The target is a DUF6916 domain-containing protein from Acidobacteriota.

Target sequence: MLDTLNYEELAAQVNTKFLVTEMADPFELELIEATERRITPSQEVFSLIFLGPKDLLLPQRMYQLAHARLGDGVLFLVPIEHSETGVKYEAAFNRLINPADFKRD

Starting nanobody, numbered sequentially rather than by an antibody scheme: QVQLQESGGGSVQAGGSLRLSCVASGSTSGIYLMDWYRQAPGKQRELVAGIFSSGRTRYGDFVKGRFTISRDNAKNTVYLQMDSLKPEDTAVYYCAALKFLSGTSYEKYWGHGTQVTVSS

This is the structural model for those sequences.
Amino acid sequence: MLDTLNYEELAAQVNTKFLVTEMADPFELELIEATERRITPSQEVFSLIFLGPKDLLLPQRMYQLAHARLGDGVLFLVPIEHSETGVKYEAAFNRLINPADFKRD
Amino acid sequence: QVQLQESGGGSVQAGGSLRLSCVASGSTSGIYLMDWYRQAPGKQRELVAGIFSSGRTRYGDFVKGRFTISRDNAKNTVYLQMDSLKPEDTAVYYCAALKFLSGTSYEKYWGHGTQVTVSS
Repeated sequence: MLDTLNYEELAAQVNTKFLVTEMADPFELELIEATERRITPSQEVFSLIFLGPKDLLLPQRMYQLAHARLGDGVLFLVPIEHSETGVKYEAAFNRLINPADFKRD
Repeated sequence: QVQLQESGGGSVQAGGSLRLSCVASGSTSGIYLMDWYRQAPGKQRELVAGIFSSGRTRYGDFVKGRFTISRDNAKNTVYLQMDSLKPEDTAVYYCAALKFLSGTSYEKYWGHGTQVTVSS
């Protein structure tokens, strides 16, 4: 599921297309950025930034997405910028981490 | 290069049941998602149900447990079992397939539709 993939898997797909599959015609989003990952003792935090068409604004909610290599999943998308080049959406990841999962060496 | 053929539509009284079938043929390798959509006159097409290549299913909110999507991989066929039908379910029902190609390219295919009519 897209929401459970690790940061490296997601970041490797910057500049590729994801599809919103809830509509009769697939709605394309391009992953244009995976923000710098920040790790604290209890959390892993990063965002995916998507670029969509300028002529249709997706309201803030959960969307079913699909990617040819990564598979499918539900991401919460927030529109954060509307310009002549399109609409940017943020999917924020804020994952709880078990401290024992970190390799200390 | 994928052809989709729907069948099983028809007329039924409210409370009745119908089973729709969609057979996929042609270059079916790479089909990732098979969906049923419906369109009533004057309305937009809306998602009814879908089944992913993994077997995971999804439903439109209006279904509320009344419909069930299933698949027979050996026959490249998906089914929509529709129970407890209501007059508002009257629509043309379309089969759709989403196929991923090499890279991140994709194609979307549509069947010709089958009419479902539910009378009160």

Every structure and binding outcome here is a computed prediction, and nothing has been measured.

Problem. The reference, meaning the best design so far, is initially the starting nanobody. Its CDR3 residue G103 grazes target A68 and R69. With G103Q, is predicted binding tightened or loosened?

Solution. Loosened, by the look of it. The variant has no reliable pose, so its contacts are unknown. Glutamine may fit poorly where glycine needs almost no room.

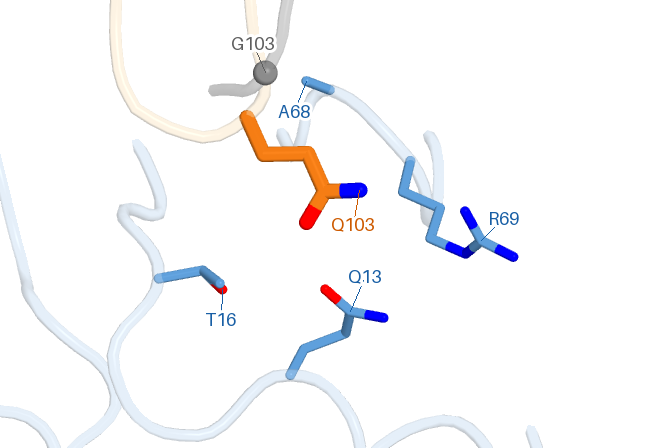
G103Q near target T16, A68 and R69, with the old side chain gray, the new one orange and target residues blue. Here and below, any dashes link polar atoms that lie close in one sampled model; the text follows the consensus of the predictions, so the two can differ.

Problem. Binder F100, in CDR3, rests against target L19, A66, H67 and A68. Is F100M a predicted upgrade?

Solution. No, a downgrade, and the binder's placement becomes uncertain. Methionine is hydrophobic too, but its flexible chain may cover this patch less well than a flat ring in the present loop.

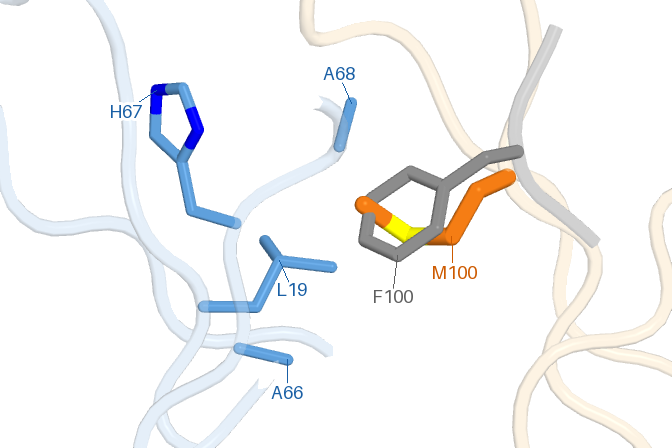
F100M beside target L19, A66, H67 and A68.

Problem. In the binder's CDR2, F52 contacts target Q64 and D72, and R58 hydrogen-bonds to target T21. In CDR3, Y106 lies against target L19, P26 and E28, hydrogen-bonding to the last. Rank the F52N, R58N and Y106L variant against the reference: which is predicted to bind more strongly?

Solution. The reference, by a wide margin. No dependable pose emerges for the variant. Losing aromatic surface and shortening a hydrogen-bonding side chain could both hurt, but this step cannot separate the causes.

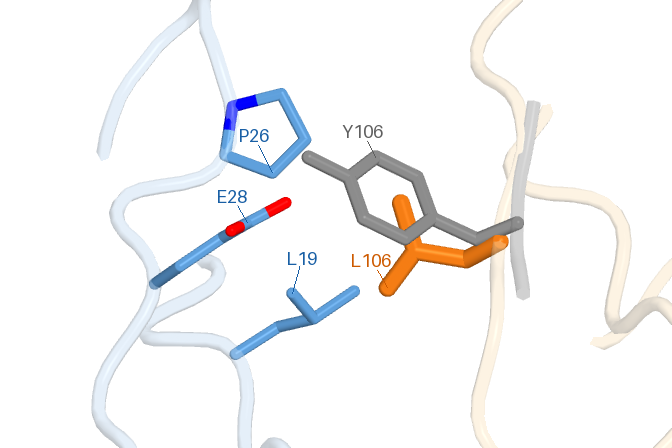
Y106L near target L19, P26 and E28, with the variant laid onto the reference pose.

Problem. Binder T104, in CDR3, touches target T16. Say whether T104R raises predicted binding.

Solution. It doesn't; it lowers it, and leaves the docking unresolved. A long, positively charged side chain may be awkward at a spot that accommodates small, polar threonine.

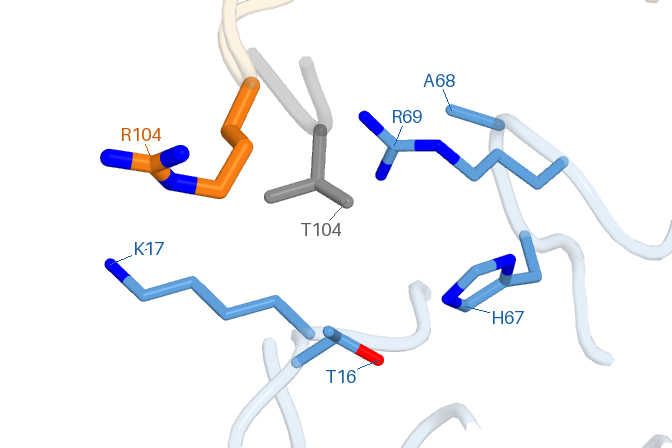
T104R near target T16, K17 and R69.

Problem. Binder Y32, in CDR1, contacts target A66 and D72, hydrogen-bonding to the backbone and side chain of D72. Binder F100 covers target L19 and A66 to A68, and binder Y106 meets target L19, P26 and E28. Is the Y32N, F100V and Y106L variant expected to bind less or more avidly than the reference?

Solution. Far less avidly, with no trustworthy pose. Replacing all these rings with smaller side chains probably strips away too much nonpolar surface, though no single substitution can be blamed.

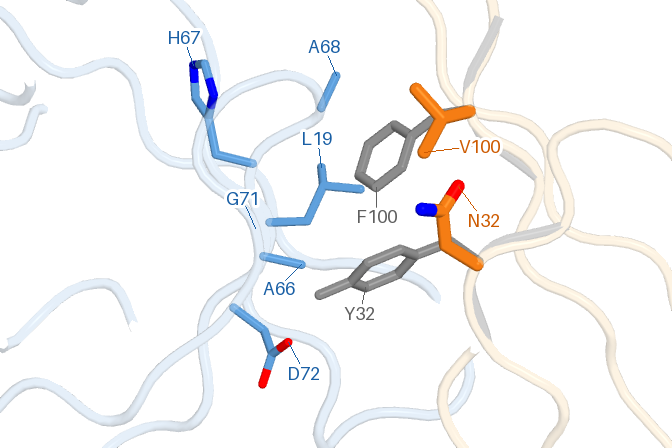
F100V and Y32N near target L19, A66, A68 and D72, with the variant laid onto the reference pose.

Problem. Binder F52 sits against target Q64 and D72. With F52L alone, is predicted binding tightened or loosened?

Solution. Greatly loosened, it appears, and the complex cannot be modelled with confidence. Since leucine is also nonpolar, the site probably depends on the size and flat shape of phenylalanine.

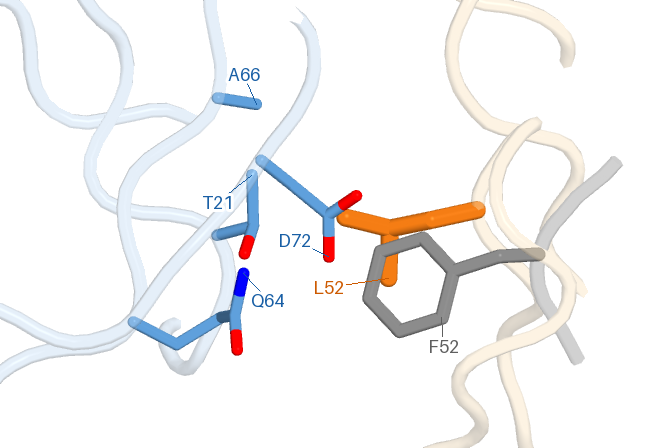
F52L beside target T21, Q64, A66 and D72.

Problem. Binder T104 has target T16 as its partner. Is T104I a predicted upgrade?

Solution. No, a downgrade, again without a clear pose. Isoleucine keeps threonine's branching but is larger and lacks the hydroxyl. Together with T104R, this suggests that the position prefers something small and polar.

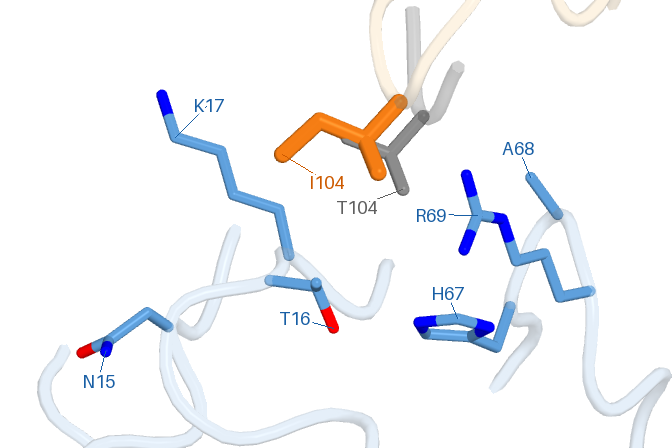
T104I near target N15, T16 and K17.

Problem. Binder Y32 leans on target A66 and hydrogen-bonds to target D72. Rank Y32L against the reference: which is predicted to bind more strongly?

Solution. The variant appears far stronger and becomes the reference. L32 contacts target A66 and G71. The tyrosine's hydrogen bonds are gone, but binder S54 now bonds to D72, and framework Y37 gains a bond to the backbone of target A24. A more compact hydrophobic residue plausibly lets the rest of the binder seat better.

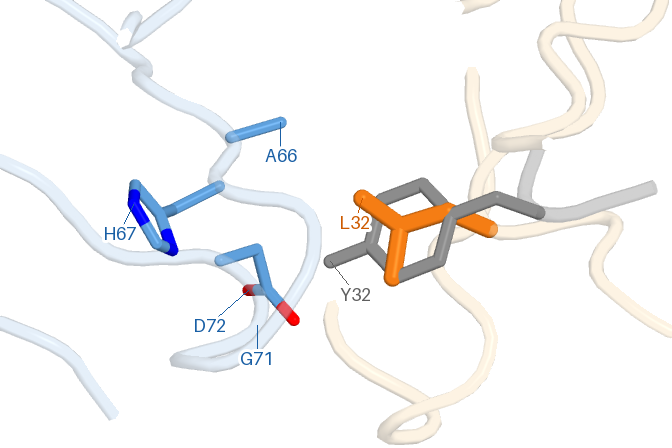
Y32L beside target A66, H67, G71 and D72.

Problem. Binder L33, in CDR1, touches target T21. In CDR2, S54 hydrogen-bonds to target D72, while R56 contacts target M1, hydrogen-bonds to Q64 and forms a salt bridge with D72. Say whether combining L33E, S54G and R56L raises predicted binding.

Solution. It doesn't; it lowers it sharply, and no convincing pose remains. Glycine and leucine cannot supply those side-chain bonds to D72, and glutamate brings charge to a nonpolar contact. Any of these could contribute.

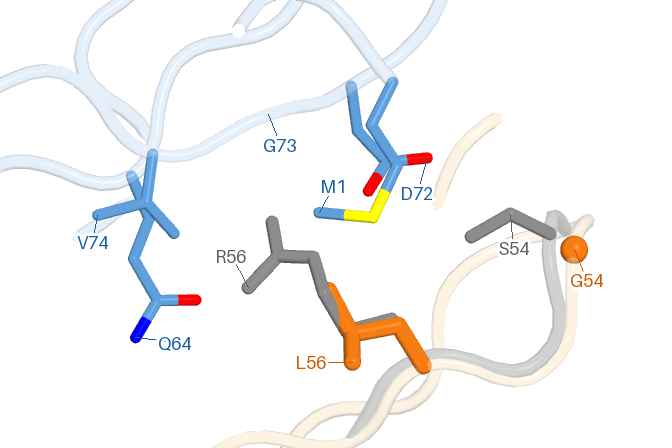
R56L and S54G near target M1, Q64 and D72, with the variant laid onto the reference pose.

Problem. Binder L32 contacts target A66 and G71, binder G103 brushes target A68, and binder Y106 meets target L19, P26 and E28. Is the L32F, G103D and Y106T variant expected to bind less or more avidly than the reference?

Solution. Less avidly. F32 reaches target L19 and A66, and D103 forms a salt bridge with target R69, but T106 only skims L19 and E28. Binder F100 loses L19, and binder Y37 loses its packing against target M23 and its bond to A24. The new charge pair seemingly cannot offset the losses.

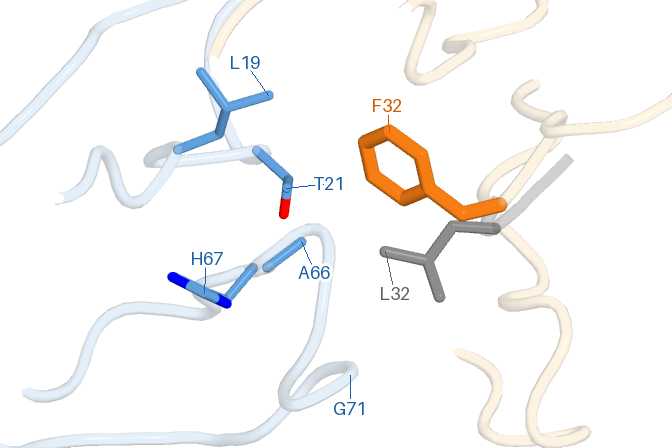
L32F among target L19, T21, A66, H67 and G71.

Problem. Binder Y106 lies along target L19, P26 and E28, with a hydrogen bond to E28. With Y106H, is predicted binding tightened or loosened?

Solution. Seemingly neither, so the reference stays. H106 keeps contact with L19 and E28 but loses P26 and the hydrogen bond, and binder Y37 loses its bond to target A24. A smaller ring appears sufficient here, and the bond to E28 looks dispensable.

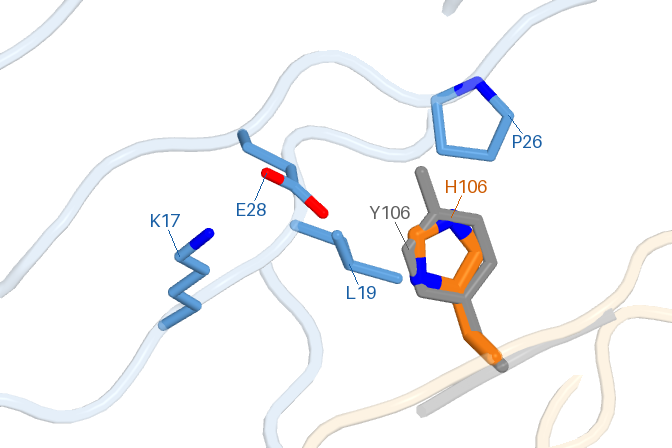
Y106H beside target K17, L19, P26 and E28.

Problem. Binder R58 lies against target T21 and hydrogen-bonds to its backbone and side chain. Is R58Q a predicted upgrade?

Solution. Yes, an upgrade, and it is carried forward. Q58 preserves those bonds and contacts target Q64, while framework L47 now meets target E22. The site seems to need hydrogen bonding rather than positive charge, and glutamine provides it with less bulk.

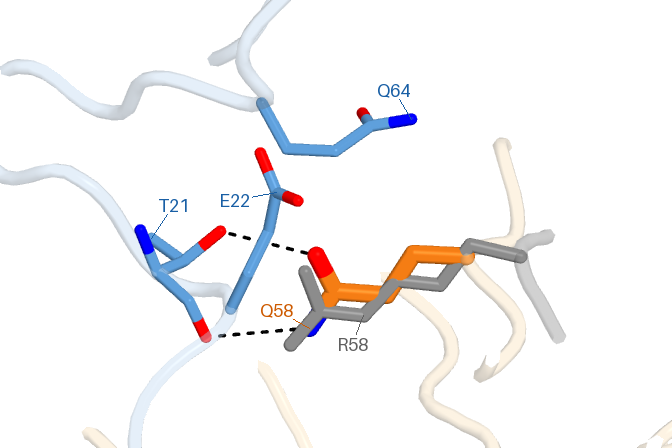
R58Q beside target T21, E22 and Q64.

Problem. In the new reference, binder L32 rests on target A66. Rank L32F alone against the reference: which is predicted to bind more strongly?

Solution. The reference binds far more strongly in the prediction, and the variant finds no well-defined pose. Both tyrosine and phenylalanine do worse than leucine here, which suggests that an aromatic ring is too bulky.

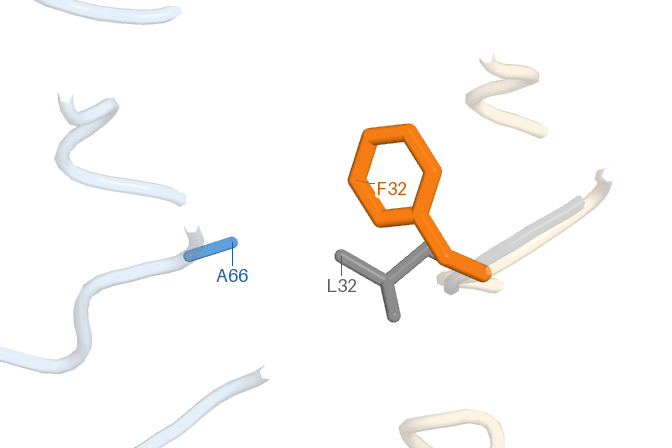
L32F near target A66, with the variant laid onto the reference pose.

Problem. Binder F100 still spans target L19, A66, H67 and A68. Say whether F100L raises predicted binding.

Solution. It doesn't; it lowers it. L100 retains only A68, while binder L32 loses target A66 and binder Y106 loses target K17. As may happen with methionine, removing the ring seems to cost packing that nothing else in this loop replaces.

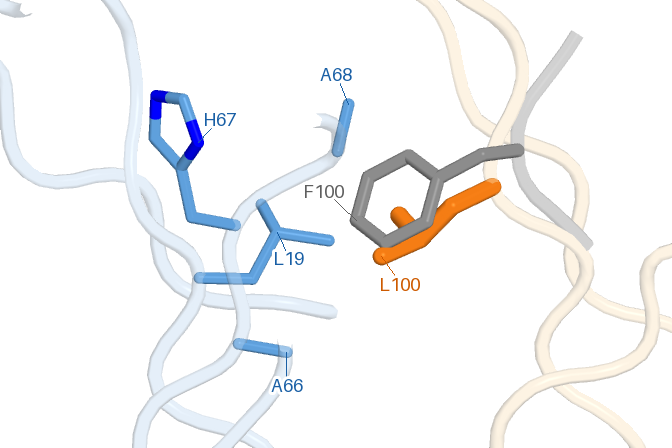
F100L beside target L19, A66, H67 and A68.

Problem. Binder F52 now lies against target T21 and D72. Is the F52R variant expected to bind less or more avidly than the reference?

Solution. Much less avidly. R52 hydrogen-bonds to T21 and touches D72 without forming a salt bridge, and binder R56 gains contact with target V74. However, binder Q58 loses its bonds to T21, and binder L47 loses target E22. Arginine may compete with Q58 for T21 while filling the ring's space poorly.

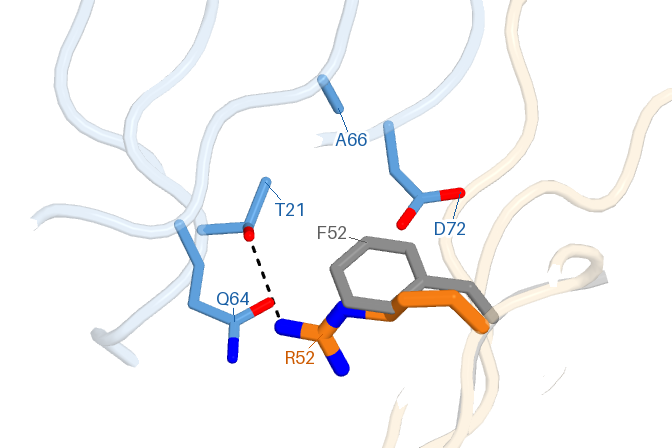
F52R among target T21, Q64, A66 and D72.

Problem. Binder L33 touches target T21, binder F52 contacts target T21 and D72, and binder S54 hydrogen-bonds to D72. With L33A, F52L and S54G together, is predicted binding tightened or loosened?

Solution. Severely loosened, by the look of it, with the binder's position left in doubt. F52L is very costly by itself in an earlier step and may suffice to explain this, so little can be concluded about the other substitutions.

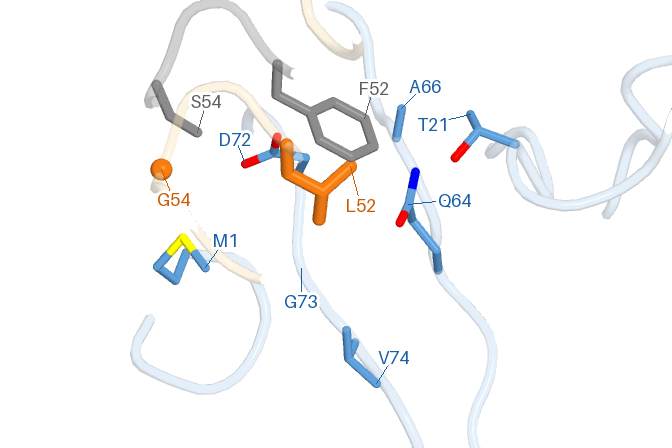
F52L and S54G near target T21, Q64 and D72.

Problem. Binder S53, in CDR2, has no steady contact with the target. Binder F100 covers target L19 and A66 to A68, and binder G103 just reaches A68. Is the combination of S53D, F100A and G103P a predicted upgrade?

Solution. Yes, an upgrade, and all three substitutions enter the reference. D53 still makes no steady contact, and A100 touches only A68. P103 nestles against target T16, A68 and R69 and forms a backbone-to-backbone hydrogen bond with K17.

Binder Y106 gives up target P26 and its bond to E28, bonding instead to the backbones of K17 and A68. Binder Q58 gains packing against target T21, and binder L32 loses target A66. Alanine may make room for a rearranged CDR3 that proline stiffens, which would explain why losing F100 is tolerated here. This step isolates none of the substitutions.

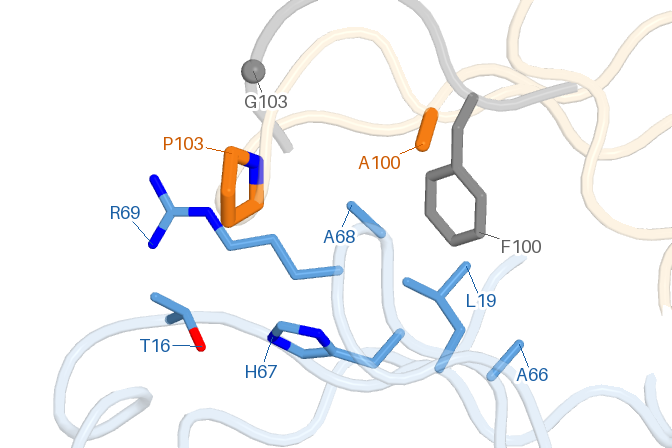
F100A and G103P near target T16, L19, A68 and R69.

Problem. Binder F52 contacts target T21 and D72, binder Q58 hydrogen-bonds to T21 and touches target Q64, and binder A100 touches target A68. Rank the F52H, Q58L and A100W variant against the reference: which is predicted to bind more strongly?

Solution. The reference, by far. The variant's pose shifts: H52 keeps only T21, L58 grazes target T21 to M23 without hydrogen bonding, and W100 spreads over target K17, L19, H67 and A68. Binder L47, R56 and L98 gain contacts, but L33 loses target T21 and Y37 loses target M23. The added surface probably fails to repay the disruption along T21 to M23.

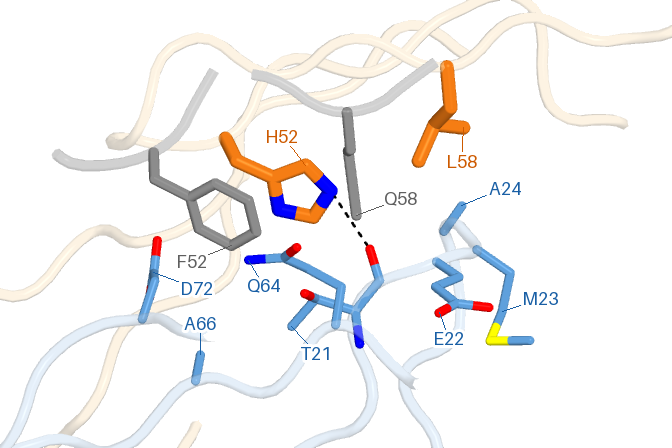
F52H and Q58L near target T21, E22, M23 and D72.

Problem. Binder P103 sits against target T16, A68 and R69, and its backbone bonds to that of target K17. Say whether P103I raises predicted binding.

Solution. It doesn't; it lowers it. I103 keeps T16 and the backbone bond but loses A68 and R69. Proline's compact, rigid ring appears to fit this site better, so it stays.

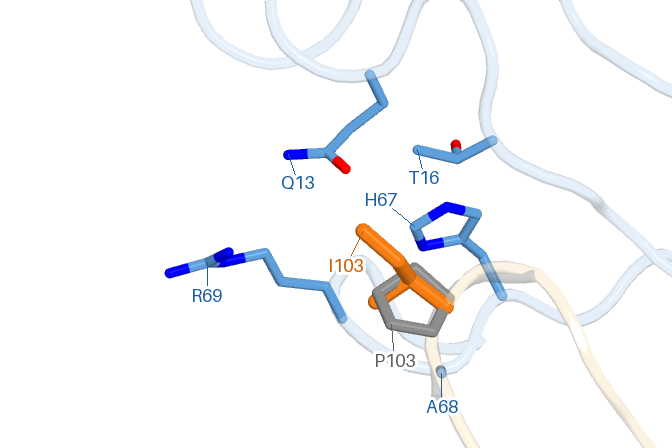
P103I beside target T16, A68 and R69.

The best design overall carries Y32L, S53D, R58Q, F100A and G103P. It is predicted to bind far better than the starting nanobody, with a confidently modelled interface.

Final sequence: QVQLQESGGGSVQAGGSLRLSCVASGSTSGILLMDWYRQAPGKQRELVAGIFDSGRTQYGDFVKGRFTISRDNAKNTVYLQMDSLKPEDTAVYYCAALKALSPTSYEKYWGHGTQVTVSS

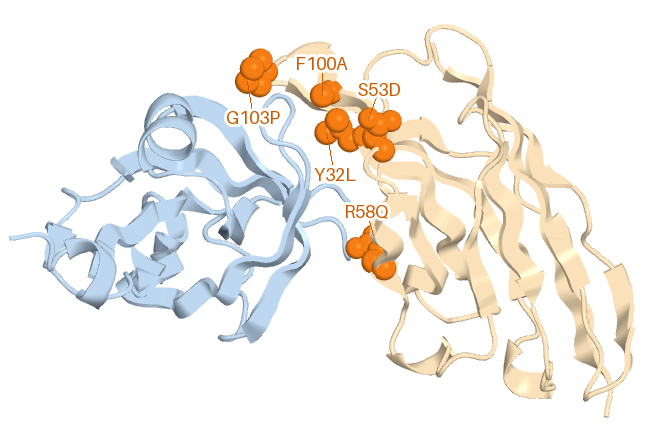
The final complex, with the target pale blue, the binder pale orange and side chains that differ from the start as orange spheres.

Against this target, the predictions favor a compact hydrophobic residue at binder position 32, where leucine ends up against target A68. In CDR2 they favor phenylalanine at 52, against target T21 and D72, and neutral, hydrogen-bonding glutamine at 58, facing T21. Binder S54 and R56 bond to D72 and binder L33 touches T21, although these positions are only ever changed in combination.

In CDR3, the favored arrangement pairs alanine at 100 with proline at 103, beside target T16, A68 and R69. Tyrosine at 106 then bonds to the backbones of target K17 and A68; histidine is tolerated there in the earlier arrangement. Binder Y37, L98, K108 and W110, never varied, complete the interface along target L19, M23, A24 and P26.

The predictions argue against aromatic rings at binder position 32, leucine or arginine at 52, glutamine or isoleucine at 103, and arginine or isoleucine in place of T104. They also disfavor replacing F100 with methionine or leucine while the rest of its loop is unchanged. Overall, they favor close shape fit and hydrogen bonds to the target's backbone over added bulk or charge.